Biochemist: The target is a lipocalin-like domain-containing protein from Marinoscillum.

Target sequence: MKNHLPLFALIALLLVVSCKDKEEPAPPHEVGVWALDSYLFINFPSEFEGYEGLAYDIDELSFGNGVVYDDYTLVLEKDGTYSLEIGVTGPDINDAGTWEIDDDELKLESTEDNDDQDWTIEKNEEDDLWLSFETQSAFIPDIYFDTVTQKYIDYLNTLTDQQLDSVSNAISRVVSFDLVYVFERD

Starting minibinder: MEATLERPSGTITATIDLEVAEDLNGEEVPVYRVEIEYVSAEDPDRRRRAALRINPEAVDEKLKDLSEEEAKWAILIQALLLAALASRRQ

Structural biologist: Every structure and effect here comes from computational prediction, not measurement.

Biochemist: Is R33I with E70D an upgrade over the starting binder?

Structural biologist: No, it's predicted to be a sideways move. The binder's Arg33 forms a salt bridge with target Glu60, which isoleucine only grazes, so that bridge seems dispensable. Either acid at position 70 just brushes target Val148. The starting design remains the incumbent.

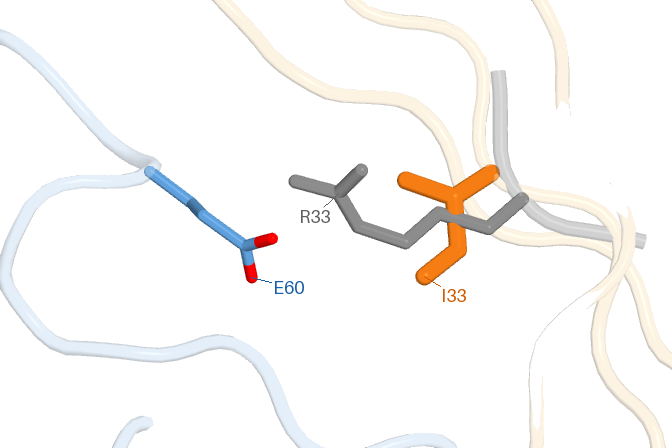
R33I beside target Glu60, with the old side chain gray, the new one orange and the target's residues blue. Dashes in these pictures mark polar contacts in a single prediction; the text follows the consensus of the predictions, so the two can differ.

Biochemist: True or false: R53F with E70R would cost the binder some binding.

Structural biologist: False; predicted binding is retained. Phe53 gives up arginine's salt bridge to target Glu60 but still lies against target Leu54 and Tyr56. Its backbone hydrogen bond to Tyr56 survives too, which may be enough. Arg70 hardly reaches the target.

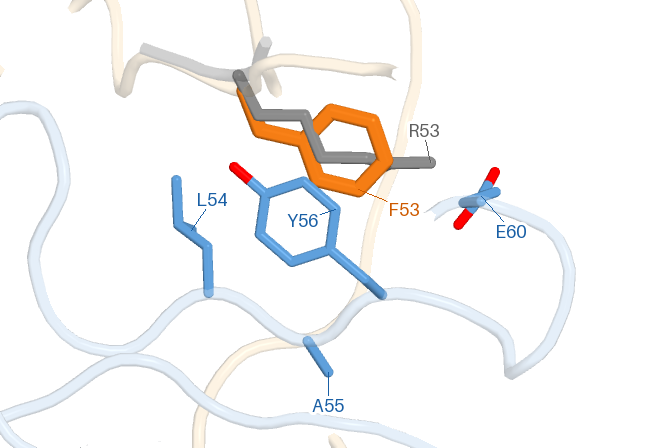
R53F with target Leu54, Ala55, Tyr56 and Glu60.

Biochemist: If D23Q, V31Y and E70H were the only differences from the incumbent, would binding remain the same?

Structural biologist: No, it's expected to decrease. All three positions have only glancing contacts beforehand, and Tyr31 keeps no steady one. The binder's Asn55 leaves target Leu54, yet its Leu24 gains packing, so the contacts don't clearly explain the decline.

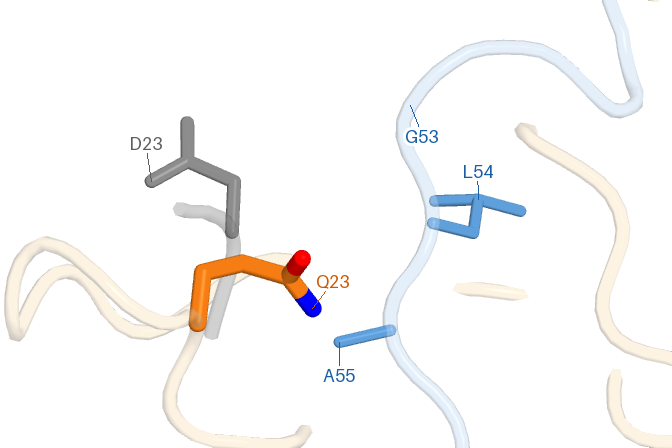
D23Q near target Gly53, Leu54 and Ala55, with the old binder laid onto the new pose.

Biochemist: Does the mutant with S9H and R48W weaken or strengthen the association?

Structural biologist: It does neither in the prediction. His9, like serine, skims target Asp161. Arg48 rests against target Gly66, whereas tryptophan only brushes that glycine and Ser62, apparently finding nowhere to bury its ring.

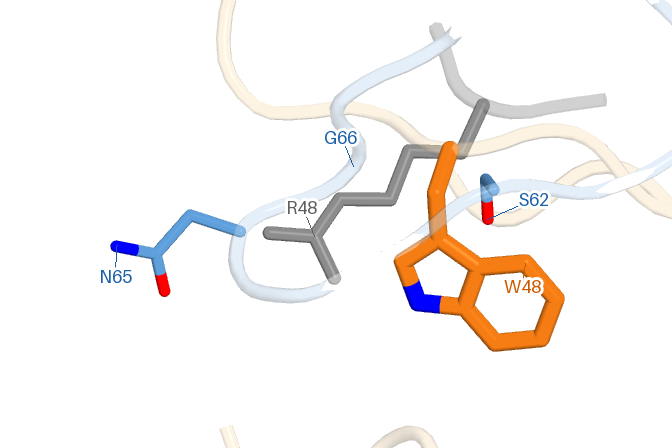
R48W near target Ser62, Asn65 and Gly66.

Biochemist: Any binding penalty from L5A with R46Q?

Structural biologist: Yes, a large predicted penalty. Leu5 packs against target Leu156, a contact the shorter alanine loses, and Gln46 drops arginine's hydrogen bond to the backbone of target Asn65. The binder's Ala3 and Glu6 also lose their holds on target Ile153 and Asn157. Leucine may anchor that first strand, but neither replacement is tested alone.

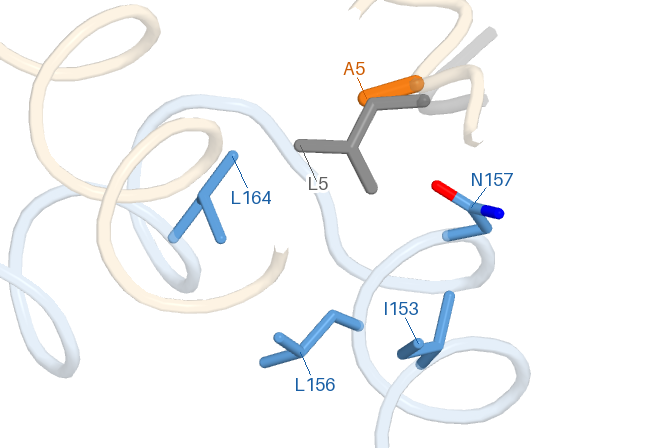
L5A with target Ile153, Leu156, Asn157 and Leu164.

Biochemist: Is R48K with L85A an upgrade over the incumbent?

Structural biologist: No, the modelled move is sideways. Lys48 has no steady contact, and Ala85, on the second helix, only grazes target Ser168, where leucine packs. Neither original side chain looks essential.

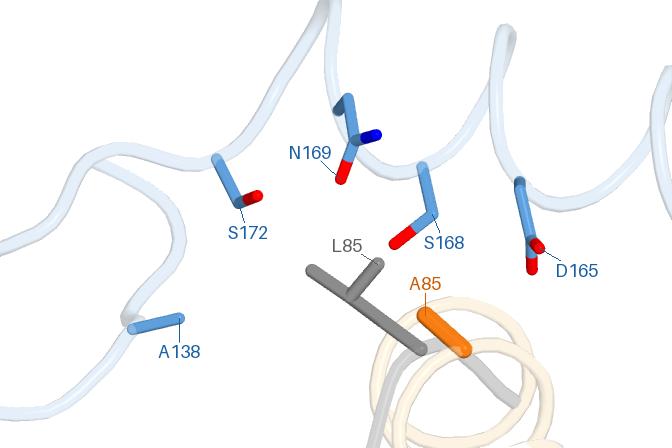
L85A near target Asp165, Ser168 and Asn169.

Biochemist: True or false: R7H with R48N would sacrifice some binding.

Structural biologist: False; computed binding holds. Arg7 makes a salt bridge with target Asp161. Histidine hydrogen-bonds to it instead, while still bonding to the target backbone and touching Leu164, which plausibly compensates. Asn48 makes only faint contact.

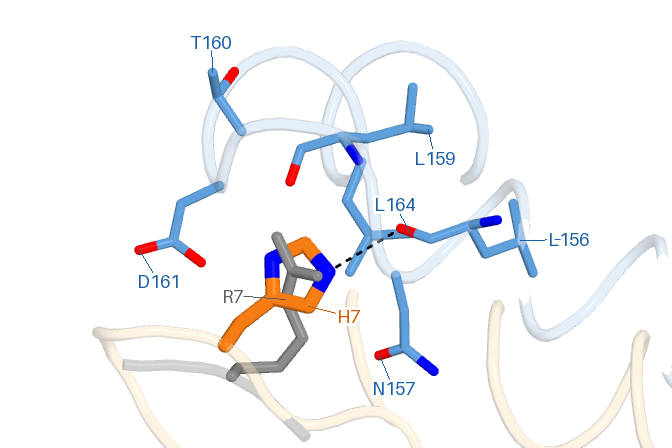
R7H with target Leu156, Leu159, Thr160, Asp161 and Leu164.

Biochemist: If only R53W and Q78N were changed, would binding stay the same?

Structural biologist: No, it's predicted to fall sharply. Trp53 loses the bridge to target Glu60, but so does the tolerated phenylalanine, so that alone is an unlikely cause. Asn78 still meets target Ile140 and Ile143, while the binder's Ile54, Asn55 and Leu82 each lose a packing partner. Tryptophan's bulk or the shorter amide might disturb the fit; I can't separate them.

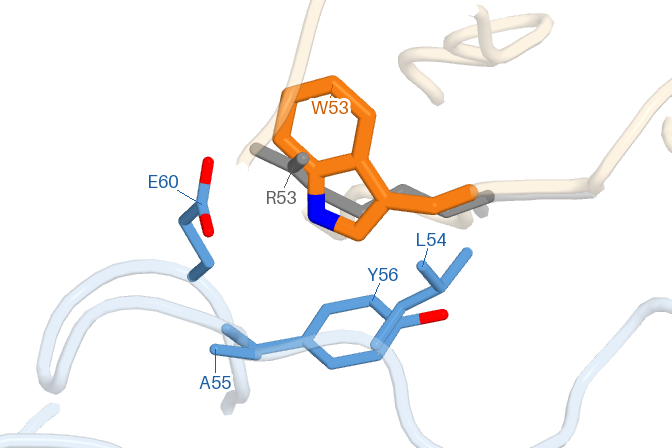
R53W with target Leu54, Ala55, Tyr56 and Glu60.

Biochemist: Does E70K with W73R weaken or strengthen the association?

Structural biologist: Neither, as modelled. Trp73 spreads over target Val148, Thr149, Gln150 and Ile153, while arginine keeps only Thr149, and Lys70 has no stable partner. The binder's Ile77 picks up Val148, perhaps offsetting the lost ring.

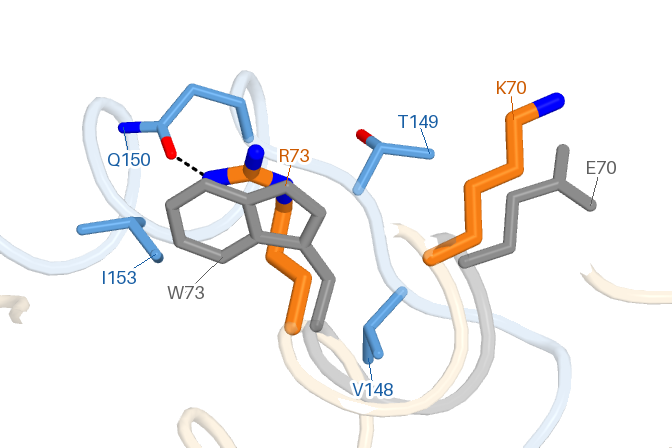
W73R and E70K near target Val148, Thr149, Gln150 and Ile153.

Biochemist: Any binding penalty from A58K with E70D?

Structural biologist: None; it's a predicted bonus, and this mutant becomes the incumbent. Lys58 sits against target Glu49, as alanine does, but brings a complementary charge, though no salt bridge appears. Asp70 has no steady contact. Elsewhere, the binder's Asp60 engages target Asp142, and its Lys62 meets target Asp146. E70D brings no gain alongside R33I, which points toward the lysine without isolating it.

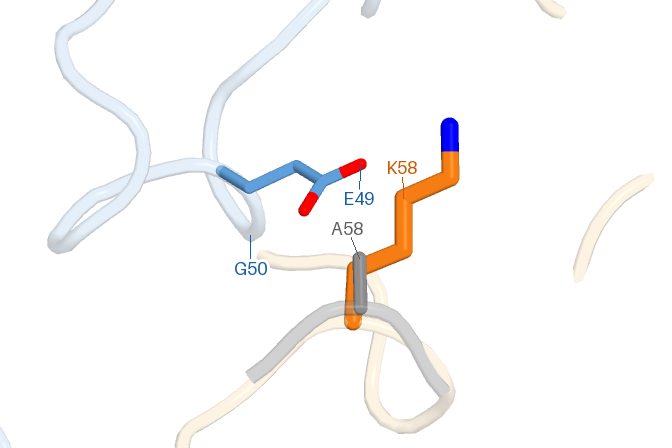
A58K beside target Glu49 and Gly50.

Biochemist: Is A51V with A84G an upgrade over this new incumbent?

Structural biologist: No, it's computed as a sideways step. Val51 keeps the backbone pairing with target Glu60 and adds packing against Tyr56, while Gly84 loses alanine's contact with target Leu164. The effects could cancel, or both be small.

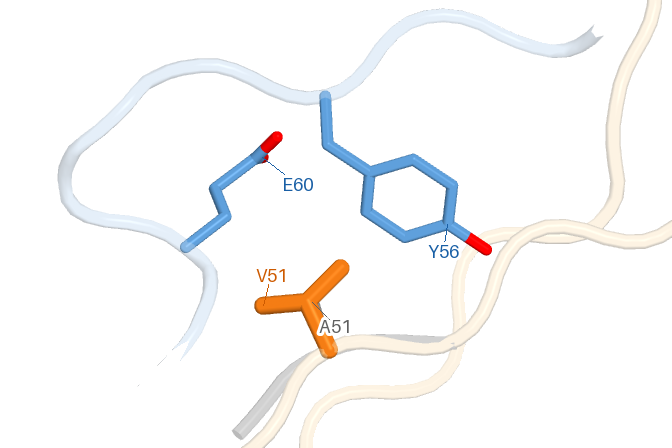
A51V with target Tyr56 and Glu60.

Biochemist: True or false: E6N, Q78E and L82M together would cost some binding.

Structural biologist: False; binding is expected to hold. Position 6 bonds to target Asn157 through its backbone, which asparagine preserves. Glu78 keeps glutamine's packing against target Ile140 and Phe145, though a hydrogen bond to Asp142 gives way to neighbouring negative charges. Met82 retains target Phe139 and Ile140 but loses Ala138. The conserved packing may be what counts.

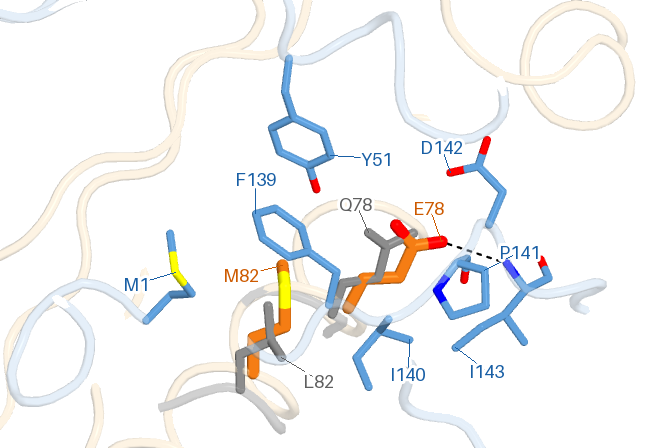
Q78E and L82M near target Phe139, Ile140 and Asp142.

Biochemist: With A51V, R53K and I54V as the only differences, would binding remain the same?

Structural biologist: No, it's predicted to increase, so all three join the incumbent. They lie on the binder's fourth strand. Val51 adds contact with target Tyr56. Lys53 keeps the Glu60 salt bridge and the hydrogen bonds to target Ala55 and Tyr56, but leaves target Leu54. Val54, like isoleucine, lies against target Gly50 and Tyr51. The binder's Glu22 gains backbone pairing with Ala55, so the strands may seat better, but no single replacement earns the credit.

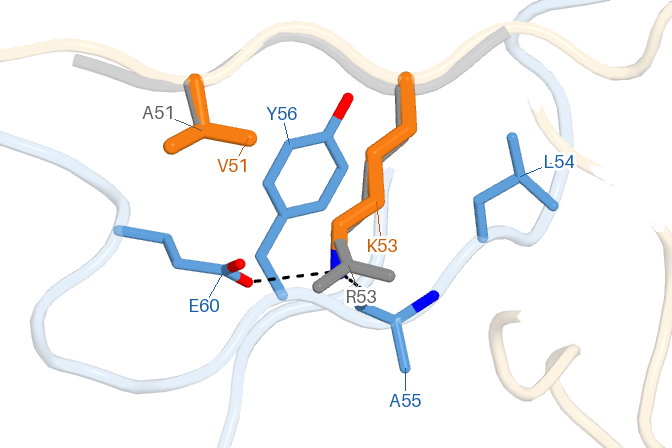
R53K and A51V with target Leu54, Ala55, Tyr56 and Glu60.

Biochemist: Does V51A with K62R weaken or strengthen the association?

Structural biologist: Neither, by prediction, so the incumbent stands. Ala51 gives up target Tyr56 but stays paired with Glu60. Arg62, on the first helix, keeps lysine's salt bridge to target Asp146 while losing Ile143. This again suggests that Val51 alone doesn't account for the preceding gain.

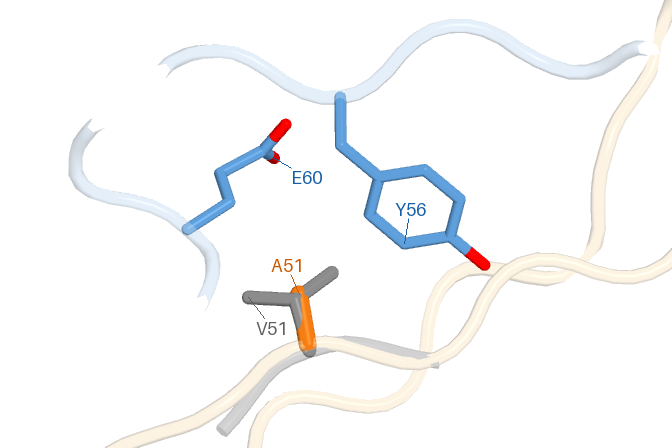
V51A with target Tyr56 and Glu60.

Biochemist: Any binding penalty from R7Q with L63Y?

Structural biologist: Yes, a predicted penalty. Gln7 still touches target Leu164, but trades the Asp161 salt bridge and hydrogen bonds to the Leu159 and Thr160 backbone for a bond to Asp161's backbone. Position 63 shifts from target Asp142 to Ile143. The tolerated His7 also lacks the bridge, so the lost hold around Leu159, or the bulkier Tyr63, seems a likelier cause.

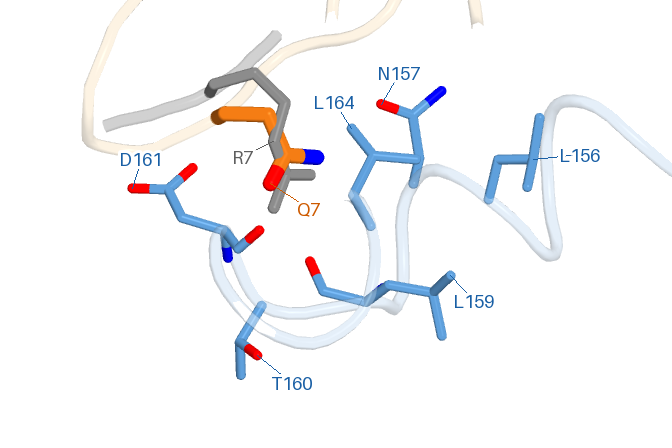
R7Q with target Leu159, Thr160, Asp161 and Leu164.

Biochemist: Which design comes out best overall?

Structural biologist: The one carrying A51V, R53K, I54V, A58K and E70D. Its predicted binding is far better than the starting design's, and its interface is modelled with confidence.

Final sequence: MEATLERPSGTITATIDLEVAEDLNGEEVPVYRVEIEYVSAEDPDRRRRAVLKVNPEKVDEKLKDLSEEDAKWAILIQALLLAALASRRQ

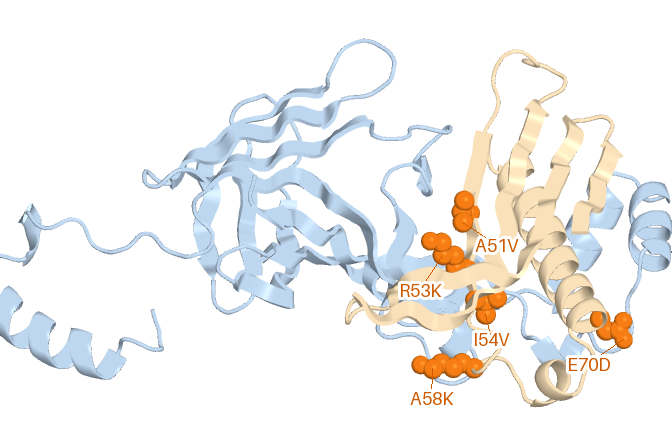
The whole final complex, with the target pale blue, the binder pale orange and side chains that differ from the start as orange spheres.

Biochemist: So what does this target want from a binder?

Structural biologist: The predictions favor a fourth strand hydrogen-bonded along target Ala55, Tyr56 and Glu60, with compact hydrophobic residues at binder positions 51 and 54 and lysine at 53. They also favor positive side chains at 58 and 62, facing target Glu49 and Asp146.

On the first strand, they favor leucine at 5 against target Leu156, and arginine or histidine at 7 to bond with the target loop around Leu159. The binder's Ile77, Leu81 and Leu82 supply a hydrophobic face for target Ile140, Phe145 and Tyr152, while its Arg88 pairs with target Asp161 and Asp165, though of these only position 82 is varied. Binder positions 33, 48, 73 and 85 appear forgiving.

The combinations to avoid are L5A with R46Q and R53W with Q78N above all, then R7Q with L63Y, and D23Q with V31Y and E70H. Because the replacements come in groups, each single-position preference remains an inference.